The target is a STAS domain-containing protein from Nitrospirota, possibly a single domain of it, and the binder is a nanobody. Residues are numbered sequentially along each chain, not by an antibody scheme.

Target: MLKITTETDPGRTRITLEGKLAGPWVNELARCWQAAAAQSPNSVQVNLASVTFIDEEGKALLMEMYRSGVELVANGCMNRCVIEKIIASVEERKR

Starting design: QVQLQESGGGLVQAGESLRLSCAASGGTDSIDYMGWFRQAPGKEREFVASISLFTGRTYAMDFVKGRFTISRDNSKNTLYLQMNSLKPEDTAVYYCAALLEPGSWNSAEEYAYWGQGTQVTVSS

Co-folded model of the target and the binder:
Amino acid sequence: MLKITTETDPGRTRITLEGKLAGPWVNELARCWQAAAAQSPNSVQVNLASVTFIDEEGKALLMEMYRSGVELVANGCMNRCVIEKIIASVEERKR
Amino acid sequence: QVQLQESGGGLVQAGESLRLSCAASGGTDSIDYMGWFRQAPGKEREFVASISLFTGRTYAMDFVKGRFTISRDNSKNTLYLQMNSLKPEDTAVYYCAALLEPGSWNSAEEYAYWGQGTQVTVSS
Repeated sequence: MLKITTETDPGRTRITLEGKLAGPWVNELARCWQAAAAQSPNSVQVNLASVTFIDEEGKALLMEMYRSGVELVANGCMNRCVIEKIIASVEERKR
Repeated sequence: QVQLQESGGGLVQAGESLRLSCAASGGTDSIDYMGWFRQAPGKEREFVASISLFTGRTYAMDFVKGRFTISRDNSKNTLYLQMNSLKPEDTAVYYCAALLEPGSWNSAEEYAYWGQGTQVTVSS
């Protein structure tokens, strides 16, 4: 199960995730991101600090979001490692 | 270089359907997003819908949700826009576009390659 909390300020949206980013919840995150990007295309942040599991589709969506300029934040070693792998993958694909 | 060619536009009556096609050729392996934009006379070019070639996820503006469906065929070289329940306000030149560099899927400035456009005219 995943809890998605959205805080929308003028020109900025913060999406906080809690639980498992997996299965149908990946689609829910994508829908939330689409709505946020329509209002604040360059000011979207996703907080992964309370995420306990991410499946392969969830990792792919996070990578897509990062490539589009979304800021990804997390605490804890596991989720920070996931973010670092996403960043490394994007940097490797440049040129 | 990516080359894009639209087809399928035309004159239809309100409530009818059209299917636009966009054939892509050239260096298509590095495309991040393909999308449809439109420009009505006297207006700015506006985002309609896009698809991520990385995830397959689609994104569309609210004004077309439920009416327009973006898709891509199994060869991944042809982009489609199925337009149902057409309204006169949908009248515009429709452009296919490709985004190769990391960037925002709904921003026209981020798209590097564009087709010539296909006219869609919806009469009442």

All structures here are predictions, and every reported effect is computed from them rather than measured.

The starting design lies across a largely helical face of the target. In CDR1, Asp32 forms a salt bridge with target Arg67, and Tyr33 hydrogen bonds to target Glu64 and Ser68. In CDR2, Phe54 rests on target Ala60 and Met63, Thr55 and Tyr59 hydrogen bond to target Glu64, and Arg57 reaches target Asn27. In CDR3, Trp105 lies against target Trp33, Gln34 and Ala37.

## Mutant 1

Asn106 to Asp, in CDR3, is predicted to be strongly unfavorable for binding. The asparagine only grazes target Ala37, Ala38 and Pro41, and the mutant cannot be placed reliably on the target. A negative charge may sit poorly beside this nonpolar patch in the present pose, though such faint contacts explain little.

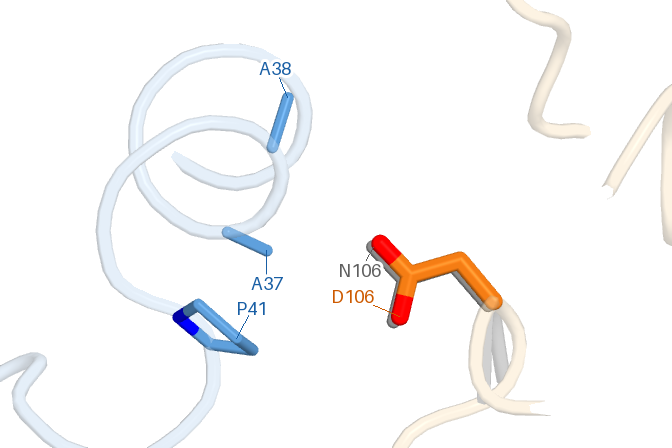
Asn106 to Asp overlaid on the earlier pose, with the old side chain gray, the new one orange, and target Ala37, Ala38 and Pro41 blue. The close-ups each come from a single predicted structure, whose polar contacts are dashed; the description keeps to bonds found in a majority of the models.

## Mutant 2

Leu100 to Val with Trp105 to Phe, both in CDR3, seems to help predicted binding. Position 100 has no stable target contact with either residue. Phe105 covers target Trp33, Gln34 and Ala37 just as the tryptophan does, so a smaller ring suffices, although this mutant cannot separate the two effects. It becomes the running best.

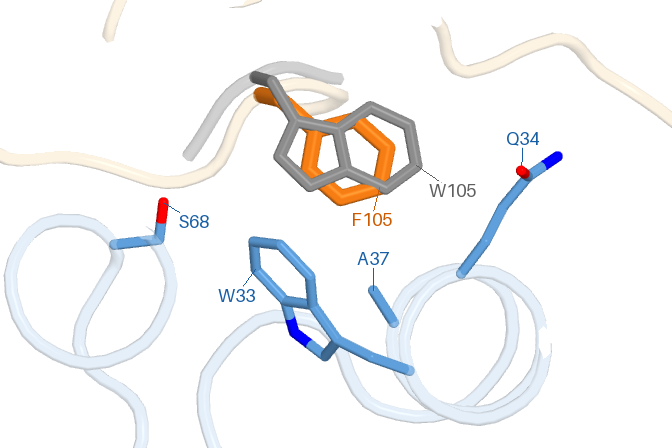
Trp105 to Phe, with target Trp33, Gln34, Ala37 and Ser68.

## Mutant 3

With Asp29 to Ser, Tyr59 to Phe and Gly103 to Thr, modelled binding gets much worse, and no reliable pose emerges. Asp29 has no lasting target contact. Phe59 lacks the hydroxyl with which tyrosine can bond to target Glu64, and threonine may strain the CDR3 backbone where Gly103 bonds to the backbone of target Arg67. Either could contribute.

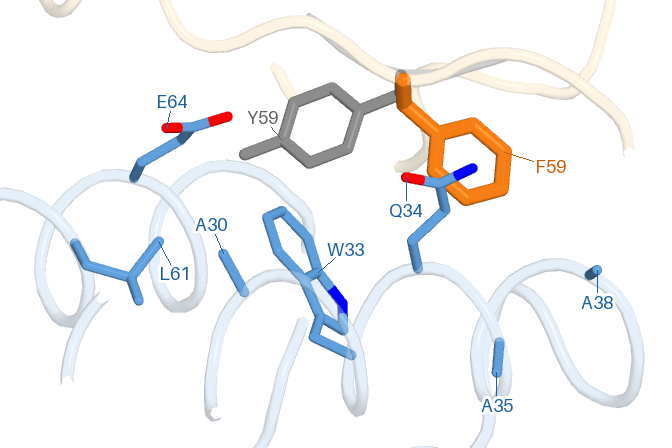
Tyr59 to Phe overlaid on the earlier pose, with target residues including Trp33, Gln34 and Glu64.

## Mutant 4

If Asn106 to Asp and Ser107 to Asn are introduced, the prediction is severe impairment, with no dependable placement. In the running best, Asn106 hydrogen bonds to the backbone of target Ala37, while Ser107 merely brushes target Pro41. Aspartate cannot donate a hydrogen bond as the amide can, which may matter in this pose.

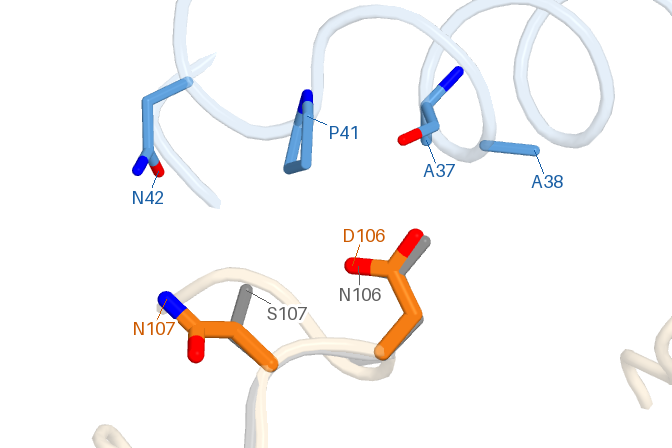
Asn106 to Asp and Ser107 to Asn overlaid on the earlier pose, with target Ala37, Ala38, Pro41 and Asn42.

## Mutant 5

For the mutant combining Glu101 to Lys, Asn106 to Asp and Glu110 to Tyr, we expect stronger binding than the running best's. Position 101 makes no steady contact before or after. Glu110 hardly reaches target Asn42, whereas Tyr110 hydrogen bonds to the backbone of target Ala38 and stacks against Pro41. Asp106 gives up the bond to target Ala37 and rests on Gln34, so aspartate is acceptable in this setting.

The pose shifts: binder Ser52 meets target Glu64, and Phe54 trades target Ala60 for Arg67 and Val90, while the bond from Tyr33 to target Ser68 disappears. The new tyrosine is a plausible contributor, but no mutation is isolated. All three are carried forward.

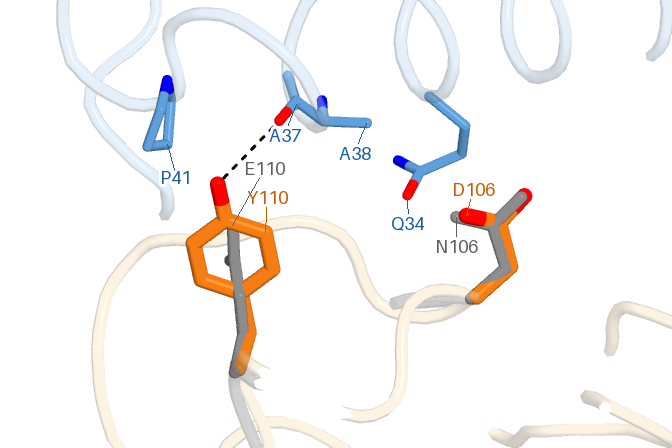
Glu110 to Tyr and Asn106 to Asp, with the old binder overlaid on the new pose beside target Gln34, Ala37, Ala38 and Pro41.

## Mutant 6

The combination of Arg57 to Phe, Phe105 to Tyr and Ser107 to Ala is predicted to be highly unfavorable. Binder Arg57 forms salt bridges with target Glu57 and Glu64 and a hydrogen bond to Asn27. Phenylalanine packs widely there but supplies none of these, probably a poor trade beside two acids. In the shifted pose, Tyr105 also loses target Trp33 and the backbone bond to Gln34, and Ala107 makes no stable contact.

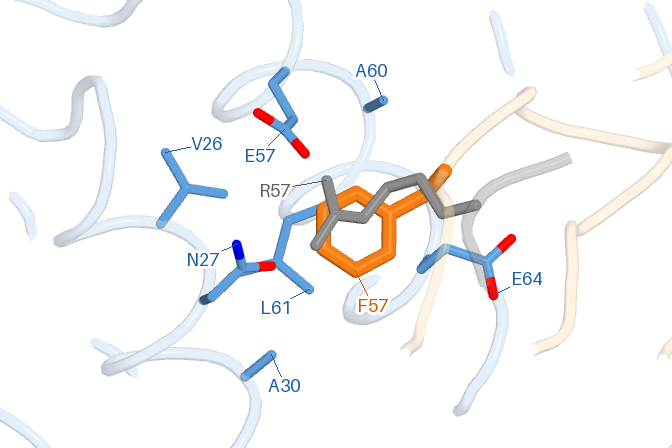
Arg57 to Phe, with target residues including Asn27, Glu57, Leu61 and Glu64.

## Mutant 7

Phe105 to Trp, restoring the starting residue, seems to hurt predicted binding badly. Tryptophan still lies on target Trp33 and Gln34, but its backbone bond to Gln34 is absent. Binder Ser104 also leaves target Ala37, and Tyr110 loses its bond to target Ala38. The larger ring may keep CDR3 from seating closely.

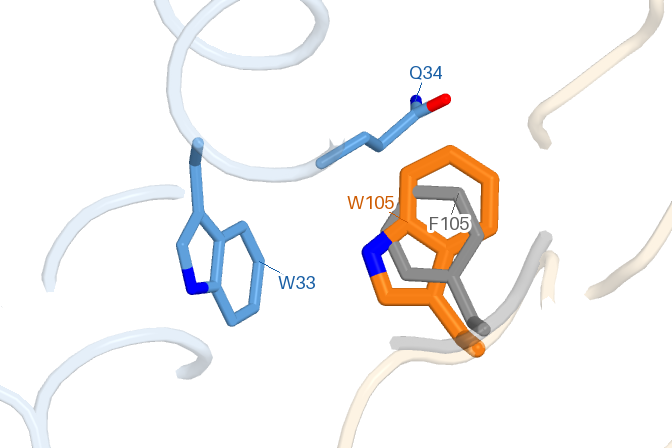
Phe105 to Trp, with target Trp33 and Gln34.

## Mutant 8

With Ser52 to Arg, Phe54 to Val and Tyr110 to Leu, computed binding gets far worse, and the pose is unresolved. Arginine may crowd the spot where Ser52 meets target Glu64. Valine has less reach than Phe54, which spans target Met63, Arg67, Val90 and Arg93, and leucine lacks the hydroxyl of Tyr110. Their individual costs cannot be separated here.

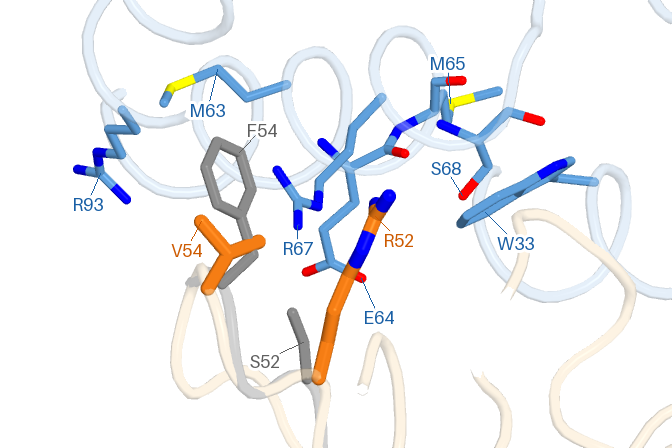
Phe54 to Val and Ser52 to Arg overlaid on the earlier pose, with target residues including Met63, Glu64, Arg67 and Arg93.

## Mutant 9

If Tyr59 to Trp is introduced, a large impairment is predicted, with no trustworthy pose. Tyr59 fits against target Ala30 and Glu64 and hydrogen bonds to the latter. Tryptophan is also aromatic and can donate a hydrogen bond, but its wider ring probably cannot reproduce that geometry.

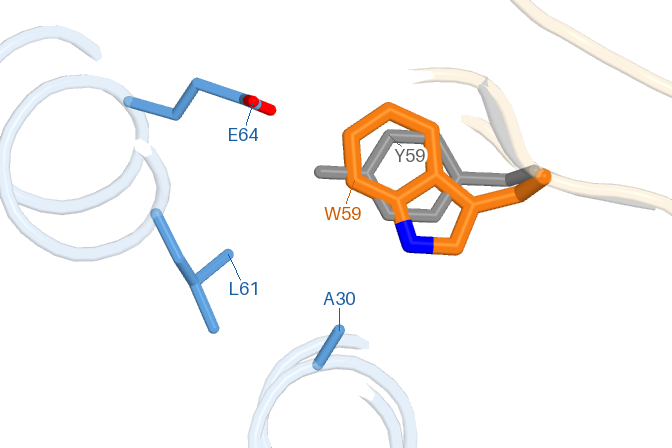
Tyr59 to Trp overlaid on the earlier pose, with target Ala30, Leu61 and Glu64.

## Mutant 10

For Tyr59 to Lys with Ser104 to Tyr, we expect much weaker binding than the running best's. Despite its complementary charge, Lys59 makes no steady contact with target Glu64 or any other target residue. Tyr104 stays on target Ala37 and Ala38 but exchanges serine's bond to Gln34 for one to the Ala37 backbone. The pose moves, and binder Arg57 loses target Asn27 and Glu57, suggesting that the disruption spreads through CDR2.

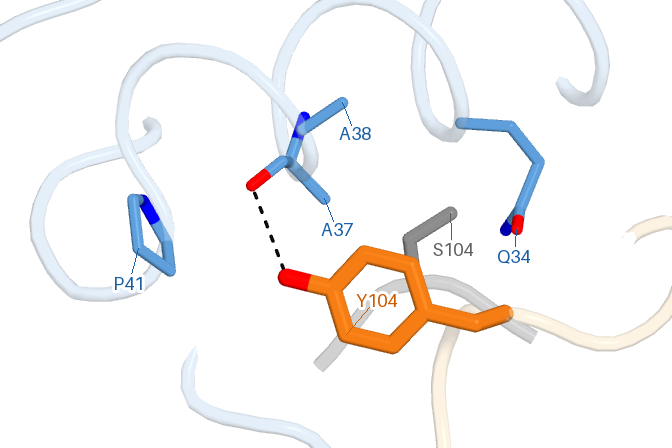
Ser104 to Tyr, with target Gln34, Ala37, Ala38 and Pro41.

## Mutant 11

Phe54 to Leu, in CDR2, is predicted to be favorable for binding. Leucine retains the packing against target Met63, Arg67 and Arg93 and the backbone bond to Arg93. It gives up target Val90, and binder Tyr59 leaves target Ala30, so the contacts do not explain the gain. A flexible aliphatic group may simply fit better among these long side chains. This mutant is the new running best.

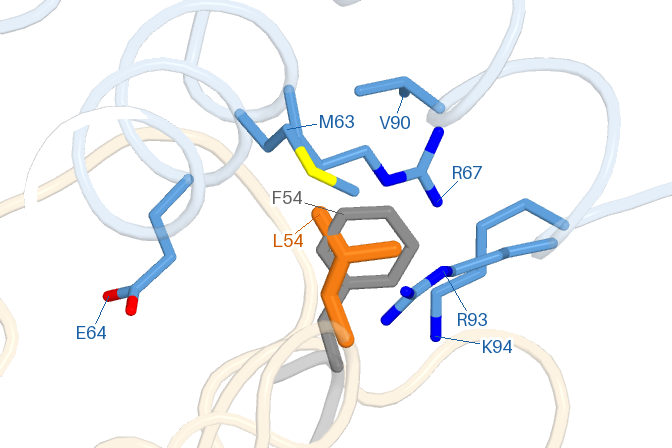
Phe54 to Leu, with target residues including Met63, Arg67, Val90 and Arg93.

## Mutant 12

Ala112 to Asp, in CDR3, seems to hurt modelled binding substantially. Neither residue contacts the target steadily, yet the pose shifts. Binder Leu54 loses target Arg67 and its bond to Arg93, while Tyr33 regains target Ser68. The effect appears indirect, and no local contact accounts for it.

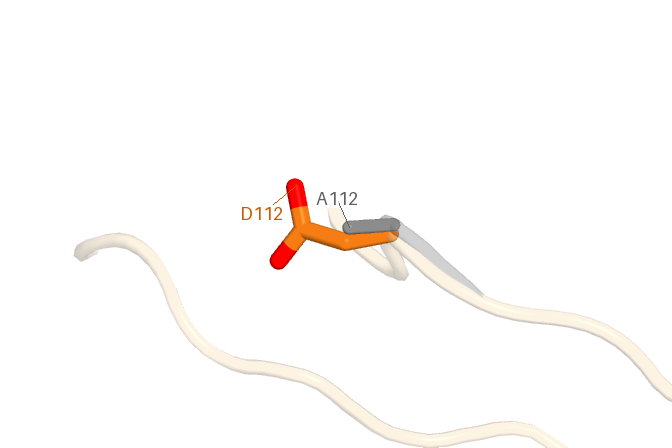
Ala112 to Asp, with the old binder overlaid on the new pose and no target residue close enough to draw.

## Mutant 13

With Ser104 to Pro, Ser107 to Asn and Ala112 to Asp, predicted binding stays about where it is. Pro104 keeps target Ala37 but loses Gln34 and Ala38, and Asn107 and Asp112 make no stable contacts. Binder Tyr110 also releases target Ala38 and Pro41. The contacts do not reveal why these losses, or Asp112, are tolerated here. The running best is retained.

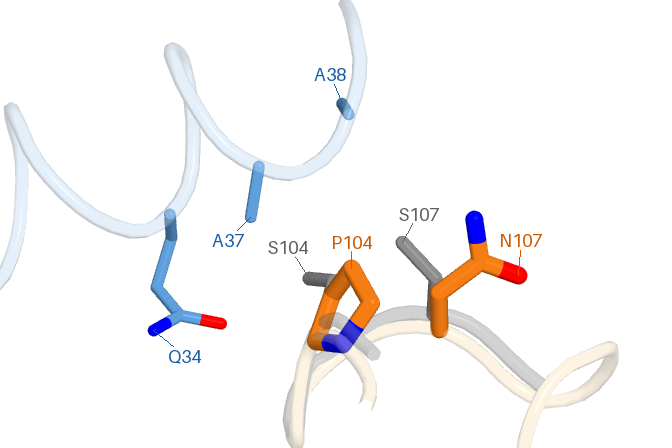
Ser104 to Pro and Ser107 to Asn, with target Gln34, Ala37 and Ala38.

## Mutant 14

If Tyr59 to Ile is introduced, the computed result is a major impairment. Isoleucine loses both the packing and the hydrogen bond to target Glu64 and only skims Asn27. Nearby, binder Arg57 loses its links to target Asn27 and Glu57. The tyrosine may therefore help position its neighbor as well as engage the glutamate.

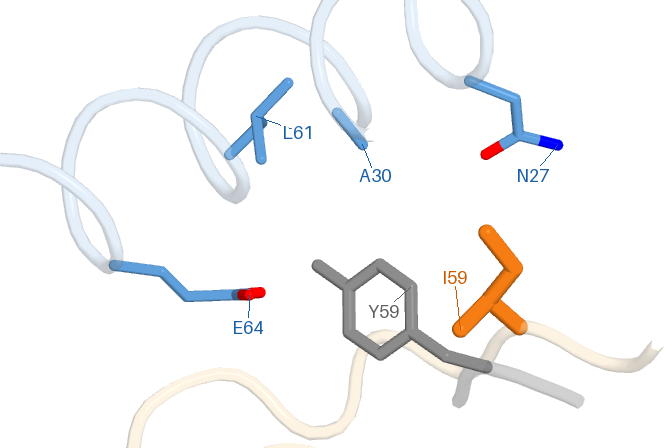
Tyr59 to Ile, with target Asn27, Ala30, Leu61 and Glu64.

## Mutant 15

For the Ser107 to Arg mutant, we expect far weaker binding than the running best's. Serine is only just in reach of target Ala38, and arginine of Pro41. The pose nevertheless shifts, separating binder Leu54 from target Arg67 and Arg93 and breaking the salt bridge from binder Arg57 to target Glu57. Bulk or charge may disturb the loop, but the local contacts do not establish this.

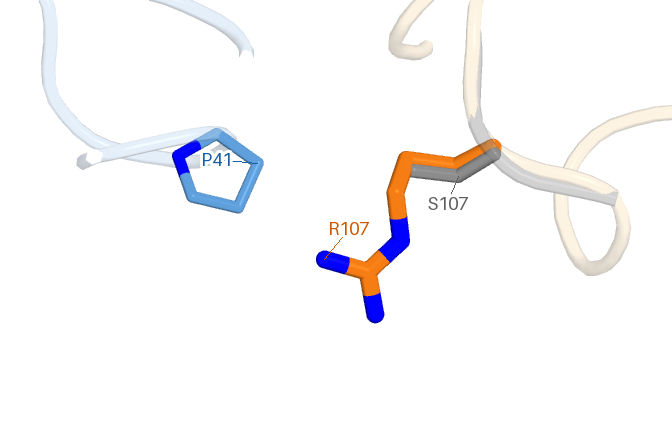
Ser107 to Arg, with the old binder overlaid on the new pose beside target Pro41.

## Mutant 16

Met34 to Leu in the binder's CDR1, with Ser104 to Pro, is predicted to be roughly neutral. Position 34 has no steady target contact either way. Proline drops serine's bond to target Gln34 but covers Ala37 and Ala38, while binder Tyr110 again loses its contacts. A compact nonpolar ring may suit the two alanines well enough to compensate. Neither mutation is carried forward.

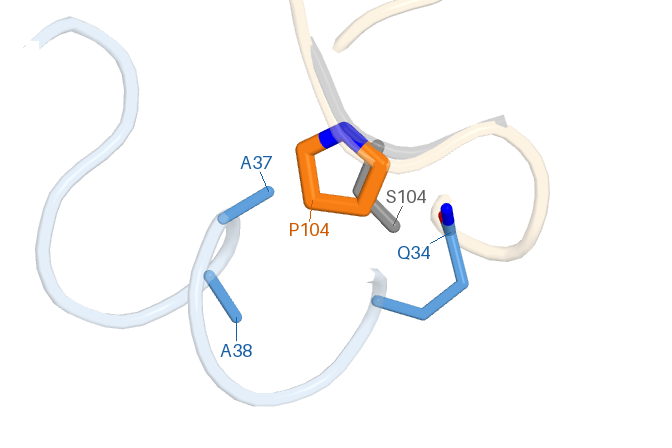
Ser104 to Pro, with target Gln34, Ala37 and Ala38.

## Mutant 17

Leu54 to Lys with Arg57 to Ser seems very damaging to predicted binding, and no credible pose is found. Lysine puts a positive charge where leucine lies against target Arg67 and Arg93. Serine cannot replace the salt bridges from binder Arg57 to target Glu57 and Glu64. Both changes plausibly spoil the charge match.

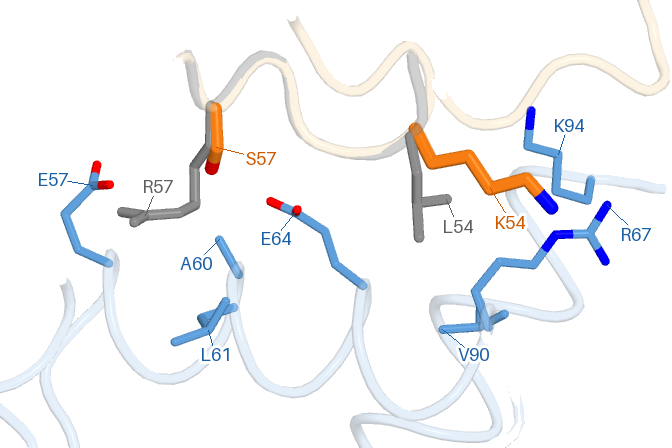
Arg57 to Ser and Leu54 to Lys overlaid on the earlier pose, with target residues including Glu57, Glu64 and Arg67.

## Mutant 18

With Tyr110 to Leu alone, modelled binding gets much worse. Leucine keeps neither the bond to the target's Ala38 backbone nor the packing on Pro41, and binder Ser104 slips off target Ala37. Tyrosine's reach and hydroxyl probably help hold this edge, although the Pro104 mutants show that its contacts are not always needed.

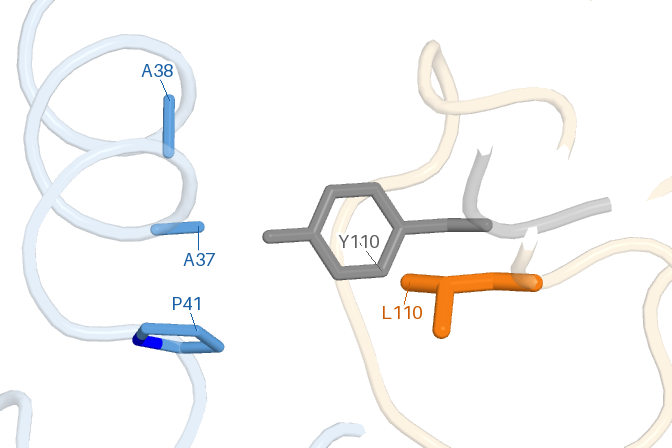
Tyr110 to Leu, with target Ala37, Ala38 and Pro41.

## Mutant 19

If Tyr59 to Pro and Tyr110 to Met are introduced, the prediction is a large impairment. Neither new residue holds a target contact, so the tyrosine bonds to target Glu64 and Ala38 both disappear. The pose shifts, and binder Arg57 loses target Asn27. This agrees with the single replacements at both positions.

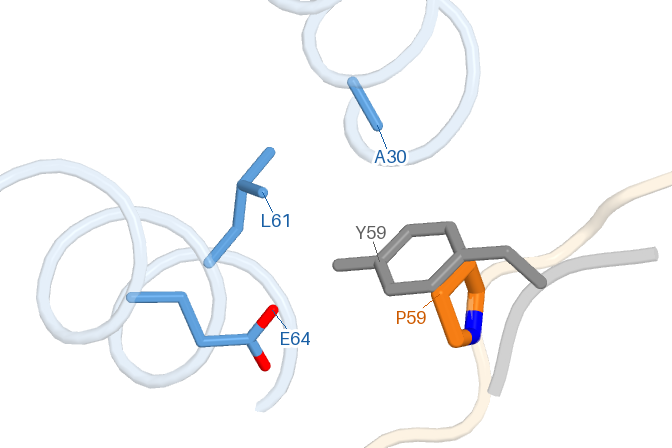
Tyr59 to Pro, with target Ala30, Leu61 and Glu64.

## The resulting design

The best design overall is mutant 11, which carries Phe54 to Leu, Leu100 to Val, Glu101 to Lys, Trp105 to Phe, Asn106 to Asp and Glu110 to Tyr. Its predicted binding is far better than the starting design's, and its modelled interface is moderately confident.

Final design: QVQLQESGGGLVQAGESLRLSCAASGGTDSIDYMGWFRQAPGKEREFVASISLLTGRTYAMDFVKGRFTISRDNSKNTLYLQMNSLKPEDTAVYYCAALVKPGSFDSAEYYAYWGQGTQVTVSS

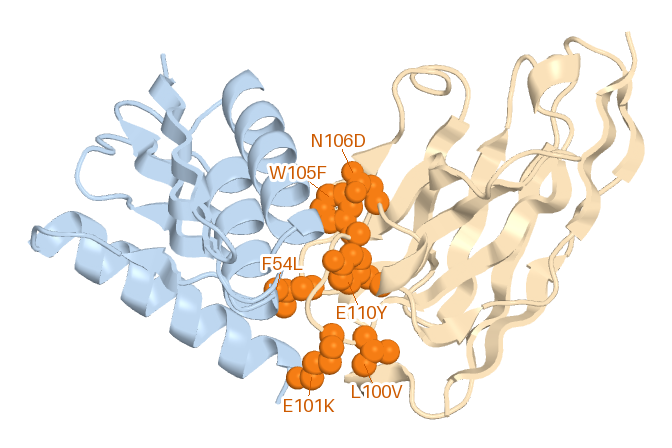
The whole final complex, with the target pale blue, the binder pale orange and side chains that differ from the start as orange spheres.

## What the target wants

The predictions favor a polar network around target Glu64, with hydrogen bonds from binder Tyr33, Thr55 and Tyr59 and a salt bridge from Arg57, which also reaches target Glu57. Every mutant replacing Tyr59 or Arg57 fares much worse, though Arg57 is only changed alongside other residues. Binder Asp32 pairs with target Arg67, and at position 54 leucine is preferred to phenylalanine against target Met63, Arg67 and Arg93.

In CDR3, the predictions favor phenylalanine over tryptophan at 105, against target Trp33 and Gln34. They accept a compact serine or proline at 104, beside target Ala37 and Ala38, and prefer tyrosine to leucine at 110, beside target Pro41.

They argue against removing the positive charge at 57, exchanging Tyr59 for another ring or an aliphatic residue, and placing arginine at 107. Aspartate at 106 or 112 calls for caution, since each is predicted to be very costly as a lone mutation and is tolerated only in particular combinations.